# Nanobody substitutions on a helical face of Rpo4

The surface covered by this nanobody was a helical patch where exposed aromatic rings lay among small and polar side chains. It belonged to DNA-directed RNA polymerase subunit Rpo4 from Candidatus Micrarchaeota. No experiment backs the structures or binding outcomes described here; all are computed predictions.

Target sequence: MIDKAVRSNRPATLAEVAEILEKRKEEGELGFEQQTTLAYATKYAKLSKKKAAELMEELQKKDKIKPAVAAKIADILPKNSDQIRLIFANERYSLSSAEIEEVLKIVEKYRK

Starting nanobody: QVQLVESGGGLVQAGGSLRLSCAVSGRTDDILLVGWFRQAPGKEREFVATINTLIGKTLYADSVKGRFTISRDTAKNMVFLQMNSLKIEDTALYYCAVKLPGLFFSPTDASWYDYWGQGTQVTVSS

Computed backbone of the complex, before any changes:
């Protein structure tokens, strides 16, 4: 079995995961795990791949927002400060109230 | 958040059949996999079968392929394990388990399942 640590090296949004697996499906048969992941990613992605990538790029202009957290934000589209605090619950740092408000303003542009 | 109740276990002669049921309640719209595991005395809990709730795809342990069938009734939030051609070595405590959504998982590894039932005993006699 390949080392599970490798799987965490490349954060991706649900929309990106769905696109990658759709392309692999065109190239060959997907196994149970890949079919399950594709179904999950397709159902729960809130943004298109393009919009999710744009949101991630804008979020990562902030030094405290790393790629993995940016992907979480793009997938969740947090509605309020409490949801943002939950996203950061396992991080070694936190955002100030002002930083949280900035993130929420950015996210609102993509919610519609 | 999710509660699981197994039923349908019992004593059965080798070659016989049993149907296990797993009633799933709580937040059932946030479930990715529902699986069956079993544990014989003195052994590790082992994978039996699992079903994907989104598209109905199934996966079976080699030891039960062709004999066991996992299925679900989405309207009633029930998952079933039909066990045919039972063997003495199928004797175990059978658990229903649920995996919540996520990108990474091993469907055959019990440590990846988030909620578990209490188990139902299946005993196969000669």
């Amino acid at each position: 079995m390949i080392d599970k640590a490798v799987r965490s090296n490349r954060p991706a949004t649900l929309a990106e995961v769905a696109e990658i697996l759709e392309k692999r499906k065109e190239e060959g048969e997907l196994g149970f795990e890949q079919q399950t992941t594709l179904a999950y990613a397709t159902k729960y992605a809130k943004l298109s791949k393009k919009k999710a990538a744009e949101l991630m790029e804008e979020l990562q202009k902030k030094d405290k927002i790393k790629p993995a957290v940016a992907a979480k934000i793009a997938d969740i589209l947090p509605k309020n400060s409490d949801q943002i605090r939950l996203i950061f619950a396992n991080e070694r740092y936190s955002l100030s109230s002002a930083e949280i408000e900035e993130v929420l303003k950015i996210v609102e542009k993509y919610r519609k | 958040q999710v509660q699981l109740v197994e039923s349908g276990g019992g004593l059965v002669q080798a070659g016989g059949s049993l149907r296990l049921s797993c009633a799933v309640s709580g937040r059932t719209d946030d479930i990715l996999l529902v699986g069956w595991f079993r544990q014989a005395p003195g052994k590790e809990r082992e994978f039996v079968a699992t079903i994907n709730t989104l598209i109905g795809k199934t996966l079976y342990a080699d030891s039960v392929k062709g004999r066991f069938t996992i299925s679900r009734d989405t309207a009633k939030n029930m998952v079933f394990l039909q066990m045919n051609s039972l063997k003495i070595e199928d004797t175990a405590l059978y658990y229903c388990a649920v995996k919540l959504p996520g990108l990474f998982f091993s469907p055959t590894d019990a440590s990846w399942y988030d909620y578990w039932g209490q188990g139902t005993q299946v005993t196969v006699s000669s």

Numbering runs sequentially along each chain, without an antibody scheme. In the starting model, binder Leu33, Thr50, Asn52, Lys57, Leu59 and Pro107 surrounded target Phe32, while binder Leu54, Pro101 and Leu103 met target Tyr40. Each candidate was made from the best design so far and compared with it.

## Thr50 to Met and Pro107 to Tyr

Changing Thr50 to Met in CDR2 and Pro107 to Tyr in CDR3 gave a large predicted loss. Both original residues lay against target Phe32, and Pro107 also met target Glu33. The candidate could not be placed reliably. Two larger side chains may have crowded the space for the target's ring, though neither was tested alone.

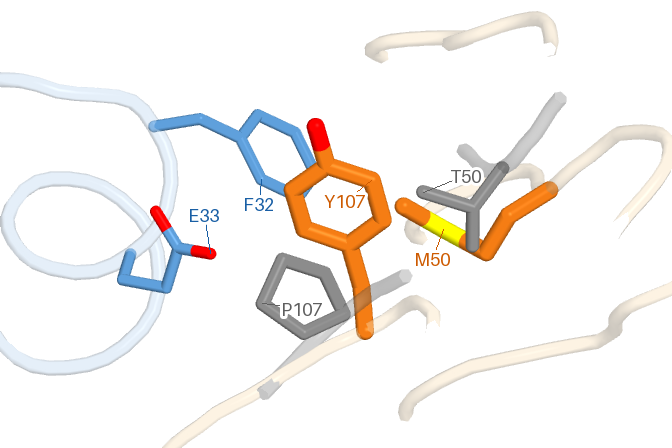
Thr50 to Met and Pro107 to Tyr beside target Phe32 and Glu33, with old side chains gray, new ones orange and target residues blue. Here and below, any dashes link polar atoms that lie close in one sampled model; the description keeps to bonds found in a majority of the models.

## Gly102 to Arg and Leu103 to Phe

With Gly102 to Arg and Leu103 to Phe in CDR3, the candidate was a poorer predicted binder. Gly102 had grazed target Tyr40, while Leu103 had rested against target Leu14, Val17 and Tyr40. No dependable binding arrangement emerged, so excess bulk is only a possible explanation. The starting design stayed.

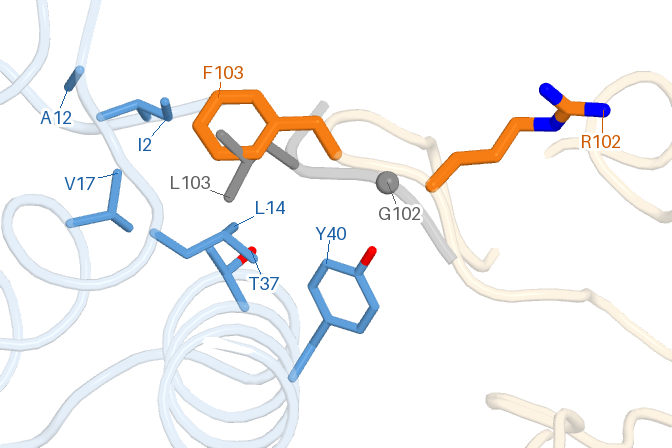
Gly102 to Arg and Leu103 to Phe, with target residues including Leu14, Val17 and Tyr40.

## Pro101 to Ala and Trp112 to Phe

Pro101 to Ala and Trp112 to Phe, both in CDR3, were together predicted to be helpful. Alanine kept proline's contact with target Tyr40, neither residue at binder position 112 steadily touched the target, and binder Leu103 lost target Val17. These contacts did not explain the gain, although removing proline's backbone constraint may have let the loop settle. Both substitutions were carried forward.

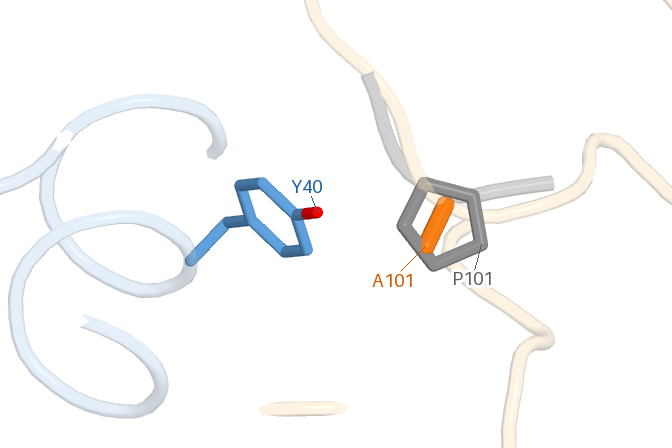
Pro101 to Ala beside target Tyr40.

## Leu32 to Asp

In CDR1, Leu32 to Asp was predicted to destabilize the complex. Leucine had sat against target Thr36, whereas aspartate only brushed Thr36 and Tyr40. Binder Leu54 also lost target Tyr40, and binder Ile55 lost target Ala39. A short, charged side chain that is costly to shield from water probably suited this spot poorly.

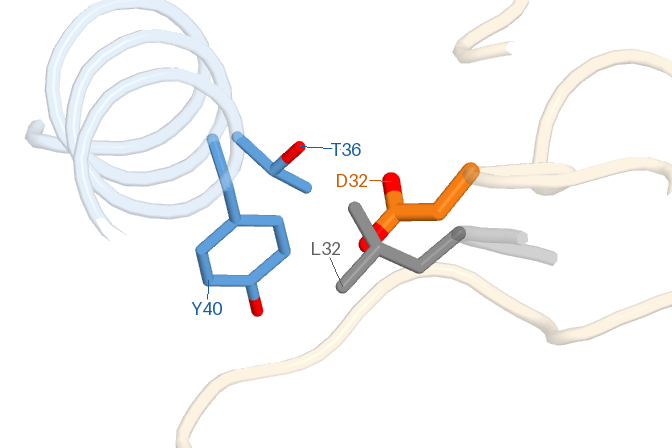
Leu32 to Asp near target Thr36 and Tyr40.

## Val34 to Thr and Thr108 to Ser

A predicted loss followed Val34 to Thr in CDR1 and Thr108 to Ser in CDR3. Neither position made lasting contact with the target before or after, so the interface offered no explanation. The pair may have altered how the loops were supported within the nanobody.

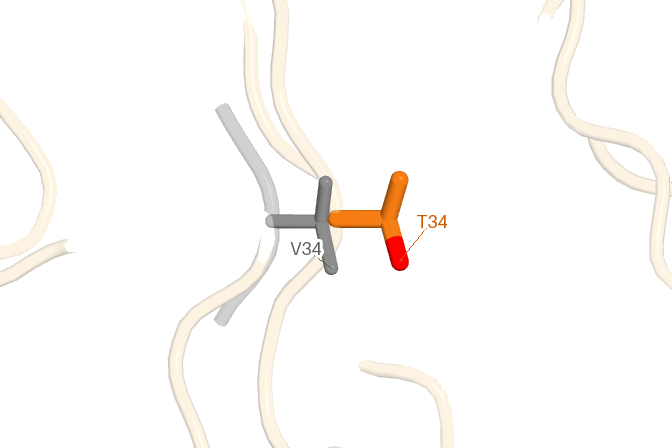
Val34 to Thr, with no target residue close enough to draw.

## Phe104 to Gly

Phe104 to Gly in CDR3 was predicted to be tolerated, with essentially no change. The ring had touched target Lys4 and Val6 in the best design so far. Glycine gave up those contacts, while binder Leu103 gained target Thr37. The ring therefore seemed dispensable, but the substitution was not kept.

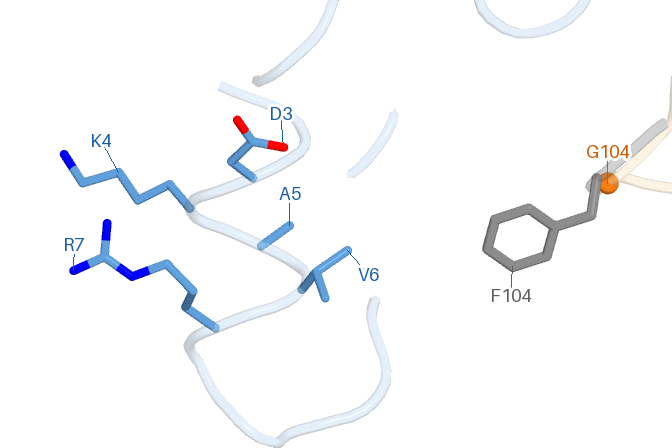
Phe104 to Gly alongside target Asp3 through Arg7.

## Gly102 to Asn

On its own, Gly102 to Asn produced a better predicted binder and was retained. Like glycine, asparagine only skimmed target Tyr40, but its CDR3 neighbour Ala101 gained contact with target Tyr44. The benefit may thus have been indirect, with a less flexible residue favoring a loop shape that reached both tyrosines.

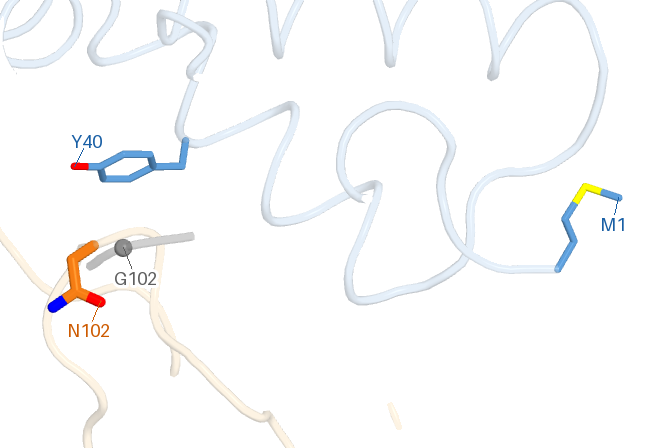
Gly102 to Asn with target Met1 and Tyr40.

## Lys57 to Val

The CDR2 substitution Lys57 to Val was predicted to be harmless but brought no gain, and it was not adopted. Valine met target Phe32 and Gln35 as lysine had, although binder Asn52 stopped packing against target Thr36. This suggested that the carbon portion of lysine mattered more here than its charge.

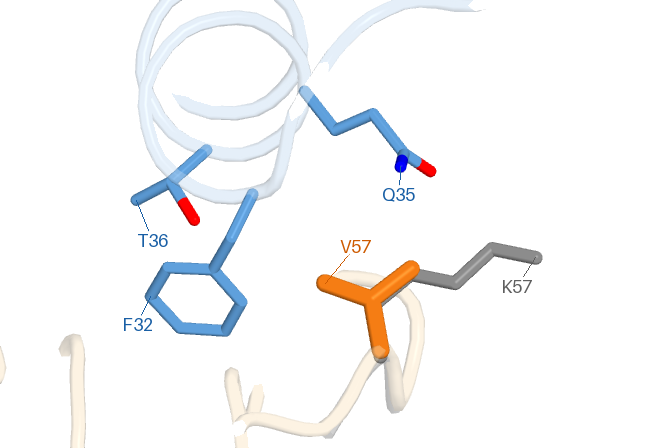
Lys57 to Val near target Phe32, Gln35 and Thr36.

## Leu32 to Ile and Phe105 to His

Combining Leu32 to Ile in CDR1 with Phe105 to His in CDR3 was predicted to be severely damaging. Leu32 had contacted target Thr36 and Tyr40, and Phe105 had covered target Glu33 and Thr36. The candidate's position on the target was uncertain. Shifted branching, a smaller and more polar ring, or both could have spoiled the fit around that threonine.

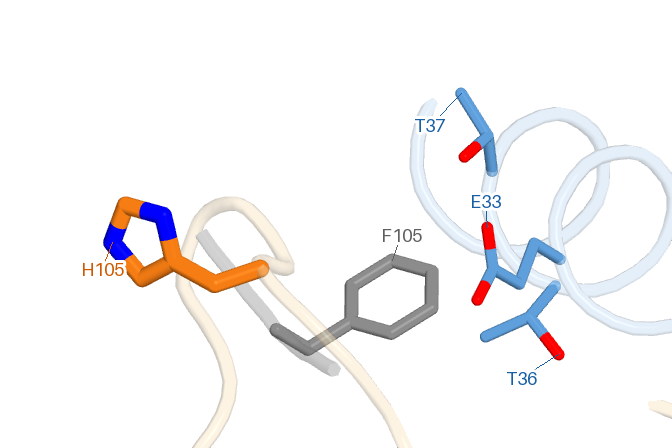
Phe105 to His, laid onto the earlier design's pose, with target Glu33, Thr36 and Thr37.

## Leu103 to His

Leu103 to His made a much poorer predicted binder. This CDR3 leucine had nestled among target Leu14, Thr37 and Tyr40. Histidine lost all three and only grazed target Met1, which binder Phe104 now touched too. The largely nonpolar site apparently suited an aliphatic side chain better than a polar ring.

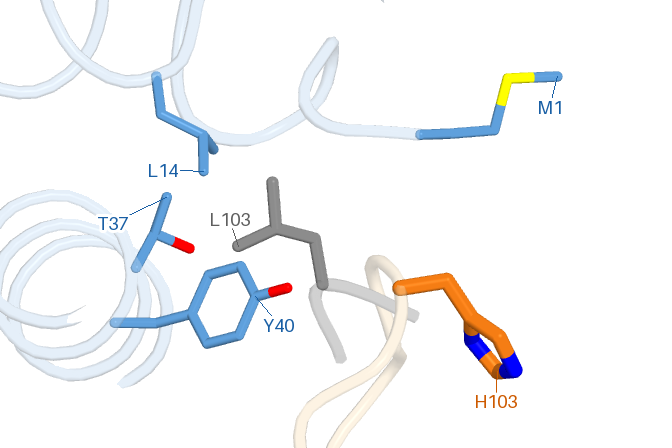
Leu103 to His with target Met1, Leu14, Thr37 and Tyr40.

## Ala101 to Leu

Ala101 to Leu in CDR3 was predicted to destabilize the complex greatly. Alanine had fitted against target Tyr40 and Tyr44, and with leucine no trustworthy complex was obtained. Since compact proline had also fitted here, the likeliest reading was that leucine needed more room than the site offered.

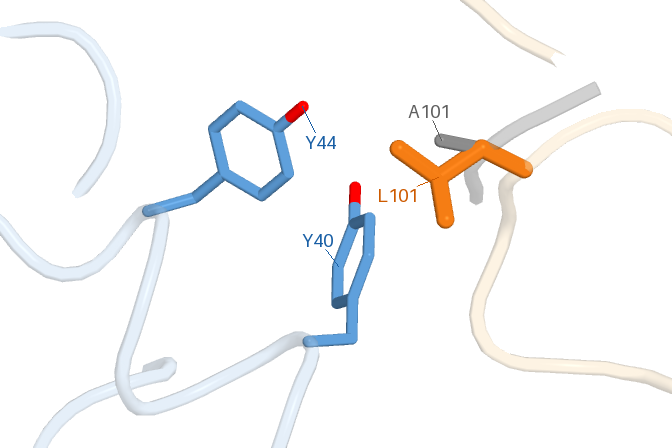
Ala101 to Leu beside target Tyr40 and Tyr44.

## Asn102 to Ile and Phe105 to Tyr

The CDR3 pair Asn102 to Ile and Phe105 to Tyr brought a steep predicted loss. Asn102 had only lightly met target Tyr40, while Phe105 had lain across target Glu33 and Thr36. The new contacts could not be assigned with confidence. Branched isoleucine might have strained the loop, or tyrosine's hydroxyl might have lacked space.

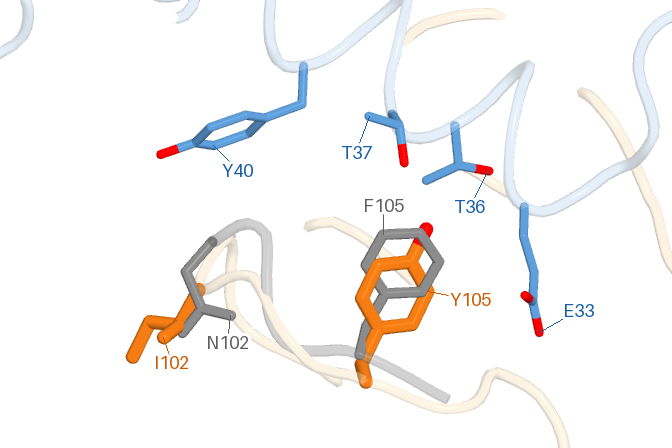
Asn102 to Ile and Phe105 to Tyr, laid onto the earlier design's pose, with target Glu33, Thr36, Thr37 and Tyr40.

## Leu33 to Phe

In CDR1, Leu33 to Phe was predicted to be highly damaging. The new ring still touched target Phe32, but binder Thr50 no longer did. Packing also disappeared between binder Asn52 and target Thr36, and between binder Leu54 and target Lys43. The larger residue plausibly kept its own contact at the cost of displacing CDR2.

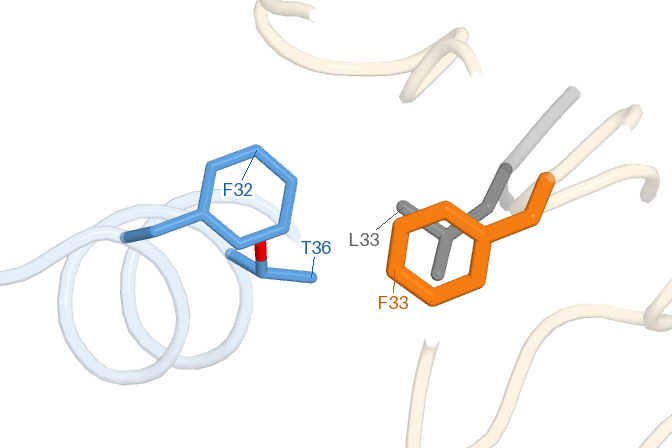
Leu33 to Phe near target Phe32 and Thr36.

## Asp29 to Trp and Ala101 to Trp

The candidate carrying Asp29 to Trp in CDR1 and Ala101 to Trp in CDR3 was a far poorer predicted binder. Asp29 had been at the fringe of target Lys43 and Tyr44, with Ala101 directly against target Tyr40 and Tyr44. No convincing placement remained. Crowding at binder position 101 would match the leucine result, though the other tryptophan may have contributed.

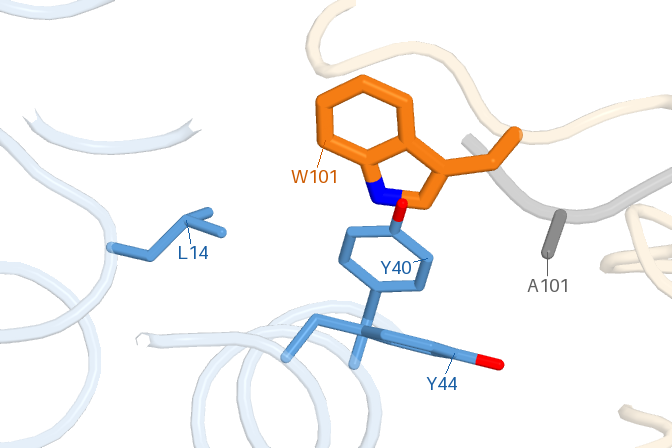
Ala101 to Trp with target Leu14, Tyr40 and Tyr44.

## Ile55 to Thr and Ala101 to Asn

Ile55 to Thr in CDR2 and Ala101 to Asn in CDR3 led to a large predicted loss. Ile55 had covered target Gln35 and Ala39, and Ala101 the two target tyrosines, but the candidate's binding geometry was unresolved. Threonine offered less nonpolar surface, and asparagine added size and polarity at an apparently tight site. Either could have been responsible.

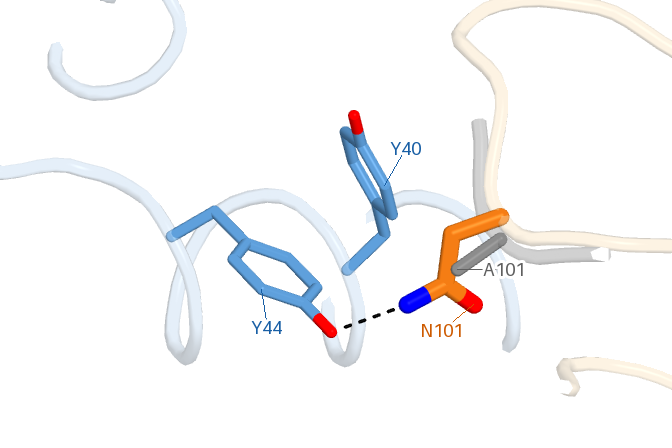
Ala101 to Asn beside target Tyr40 and Tyr44.

## Asp29 to Gly and Leu32 to Ser

Together, Asp29 to Gly and Leu32 to Ser in CDR1 were predicted to destabilize the complex sharply. Asp29 had only brushed target Lys43 and Tyr44, whereas Leu32 had bridged target Thr36 and Tyr40. The model gave no reliable orientation. Losing leucine's nonpolar surface would agree with the Leu32 to Asp result, but glycine could also have loosened the loop.

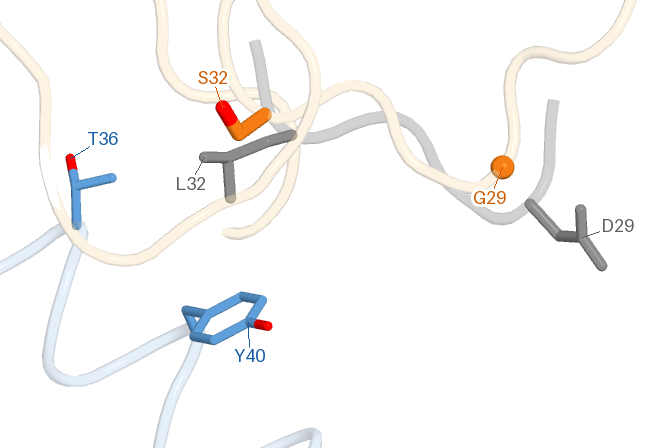
Asp29 to Gly and Leu32 to Ser with target Thr36 and Tyr40.

## Leu54 to Ile and Phe104 to His

Leu54 to Ile in CDR2 with Phe104 to His in CDR3 was predicted to be advantageous, and both were kept. Isoleucine preserved leucine's contacts with target Ala39, Tyr40 and Lys43. By now Phe104 had no consistent target contact, nor did histidine, and binder Asn52 lost its packing against target Thr36. The contacts left the gain unexplained, and neither substitution could be credited alone.

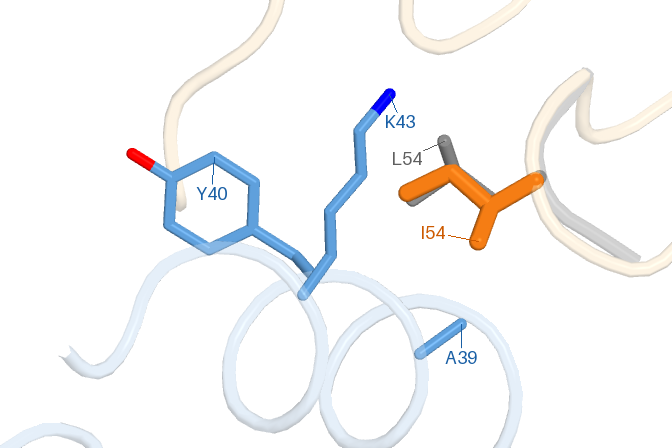
Leu54 to Ile beside target Ala39, Tyr40 and Lys43.

## The resulting design

That last candidate was the best overall and a far better predicted binder than the start, although its modelled interface was only moderately confident. It carried Leu54 to Ile, Pro101 to Ala, Gly102 to Asn, Phe104 to His and Trp112 to Phe.

Final nanobody: QVQLVESGGGLVQAGGSLRLSCAVSGRTDDILLVGWFRQAPGKEREFVATINTIIGKTLYADSVKGRFTISRDTAKNMVFLQMNSLKIEDTALYYCAVKLANLHFSPTDASFYDYWGQGTQVTVSS

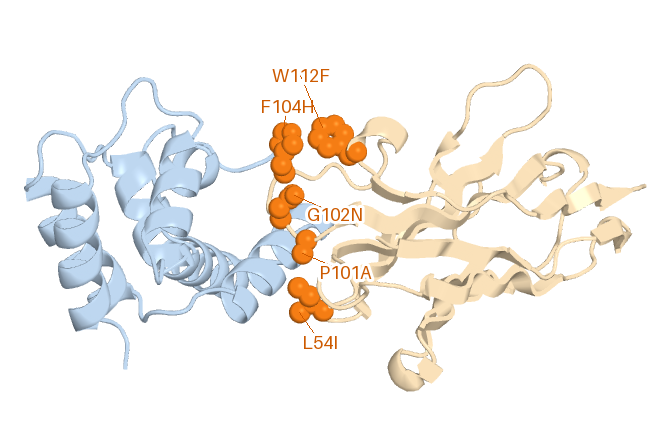
The whole final complex, with the target pale blue, the binder pale orange and side chains that differ from the start as orange spheres.

## What this target wants from a binder

The predictions favored close, mostly nonpolar packing around two target rings. Target Phe32 was enclosed by binder Leu33, Thr50, Asn52, Lys57, Leu59 and Pro107, and target Tyr40 by binder Leu32, Ile54, Ala101 and Leu103. Between them, target Thr36 met binder Leu32 and Phe105 and formed a hydrogen bond with binder Asn52, while binder Ile55 covered target Gln35 and Ala39.

On the binder, single substitutions supported leucine at 32, 33 and 103, a small residue at 101, and asparagine over glycine at 102. Keeping Thr50, Ile55, Phe105 and Pro107 also looked prudent, though that evidence came only from pairs. Position 57 accepted valine, and position 104 did not need a ring.

The predictions argued against extra bulk around target Phe32 or at binder position 101, and against charged or polar replacements for binder Leu32 and Leu103. They favored side chains that fitted the available space, since even a hydrophobic substitution could bring a large predicted loss when it added size.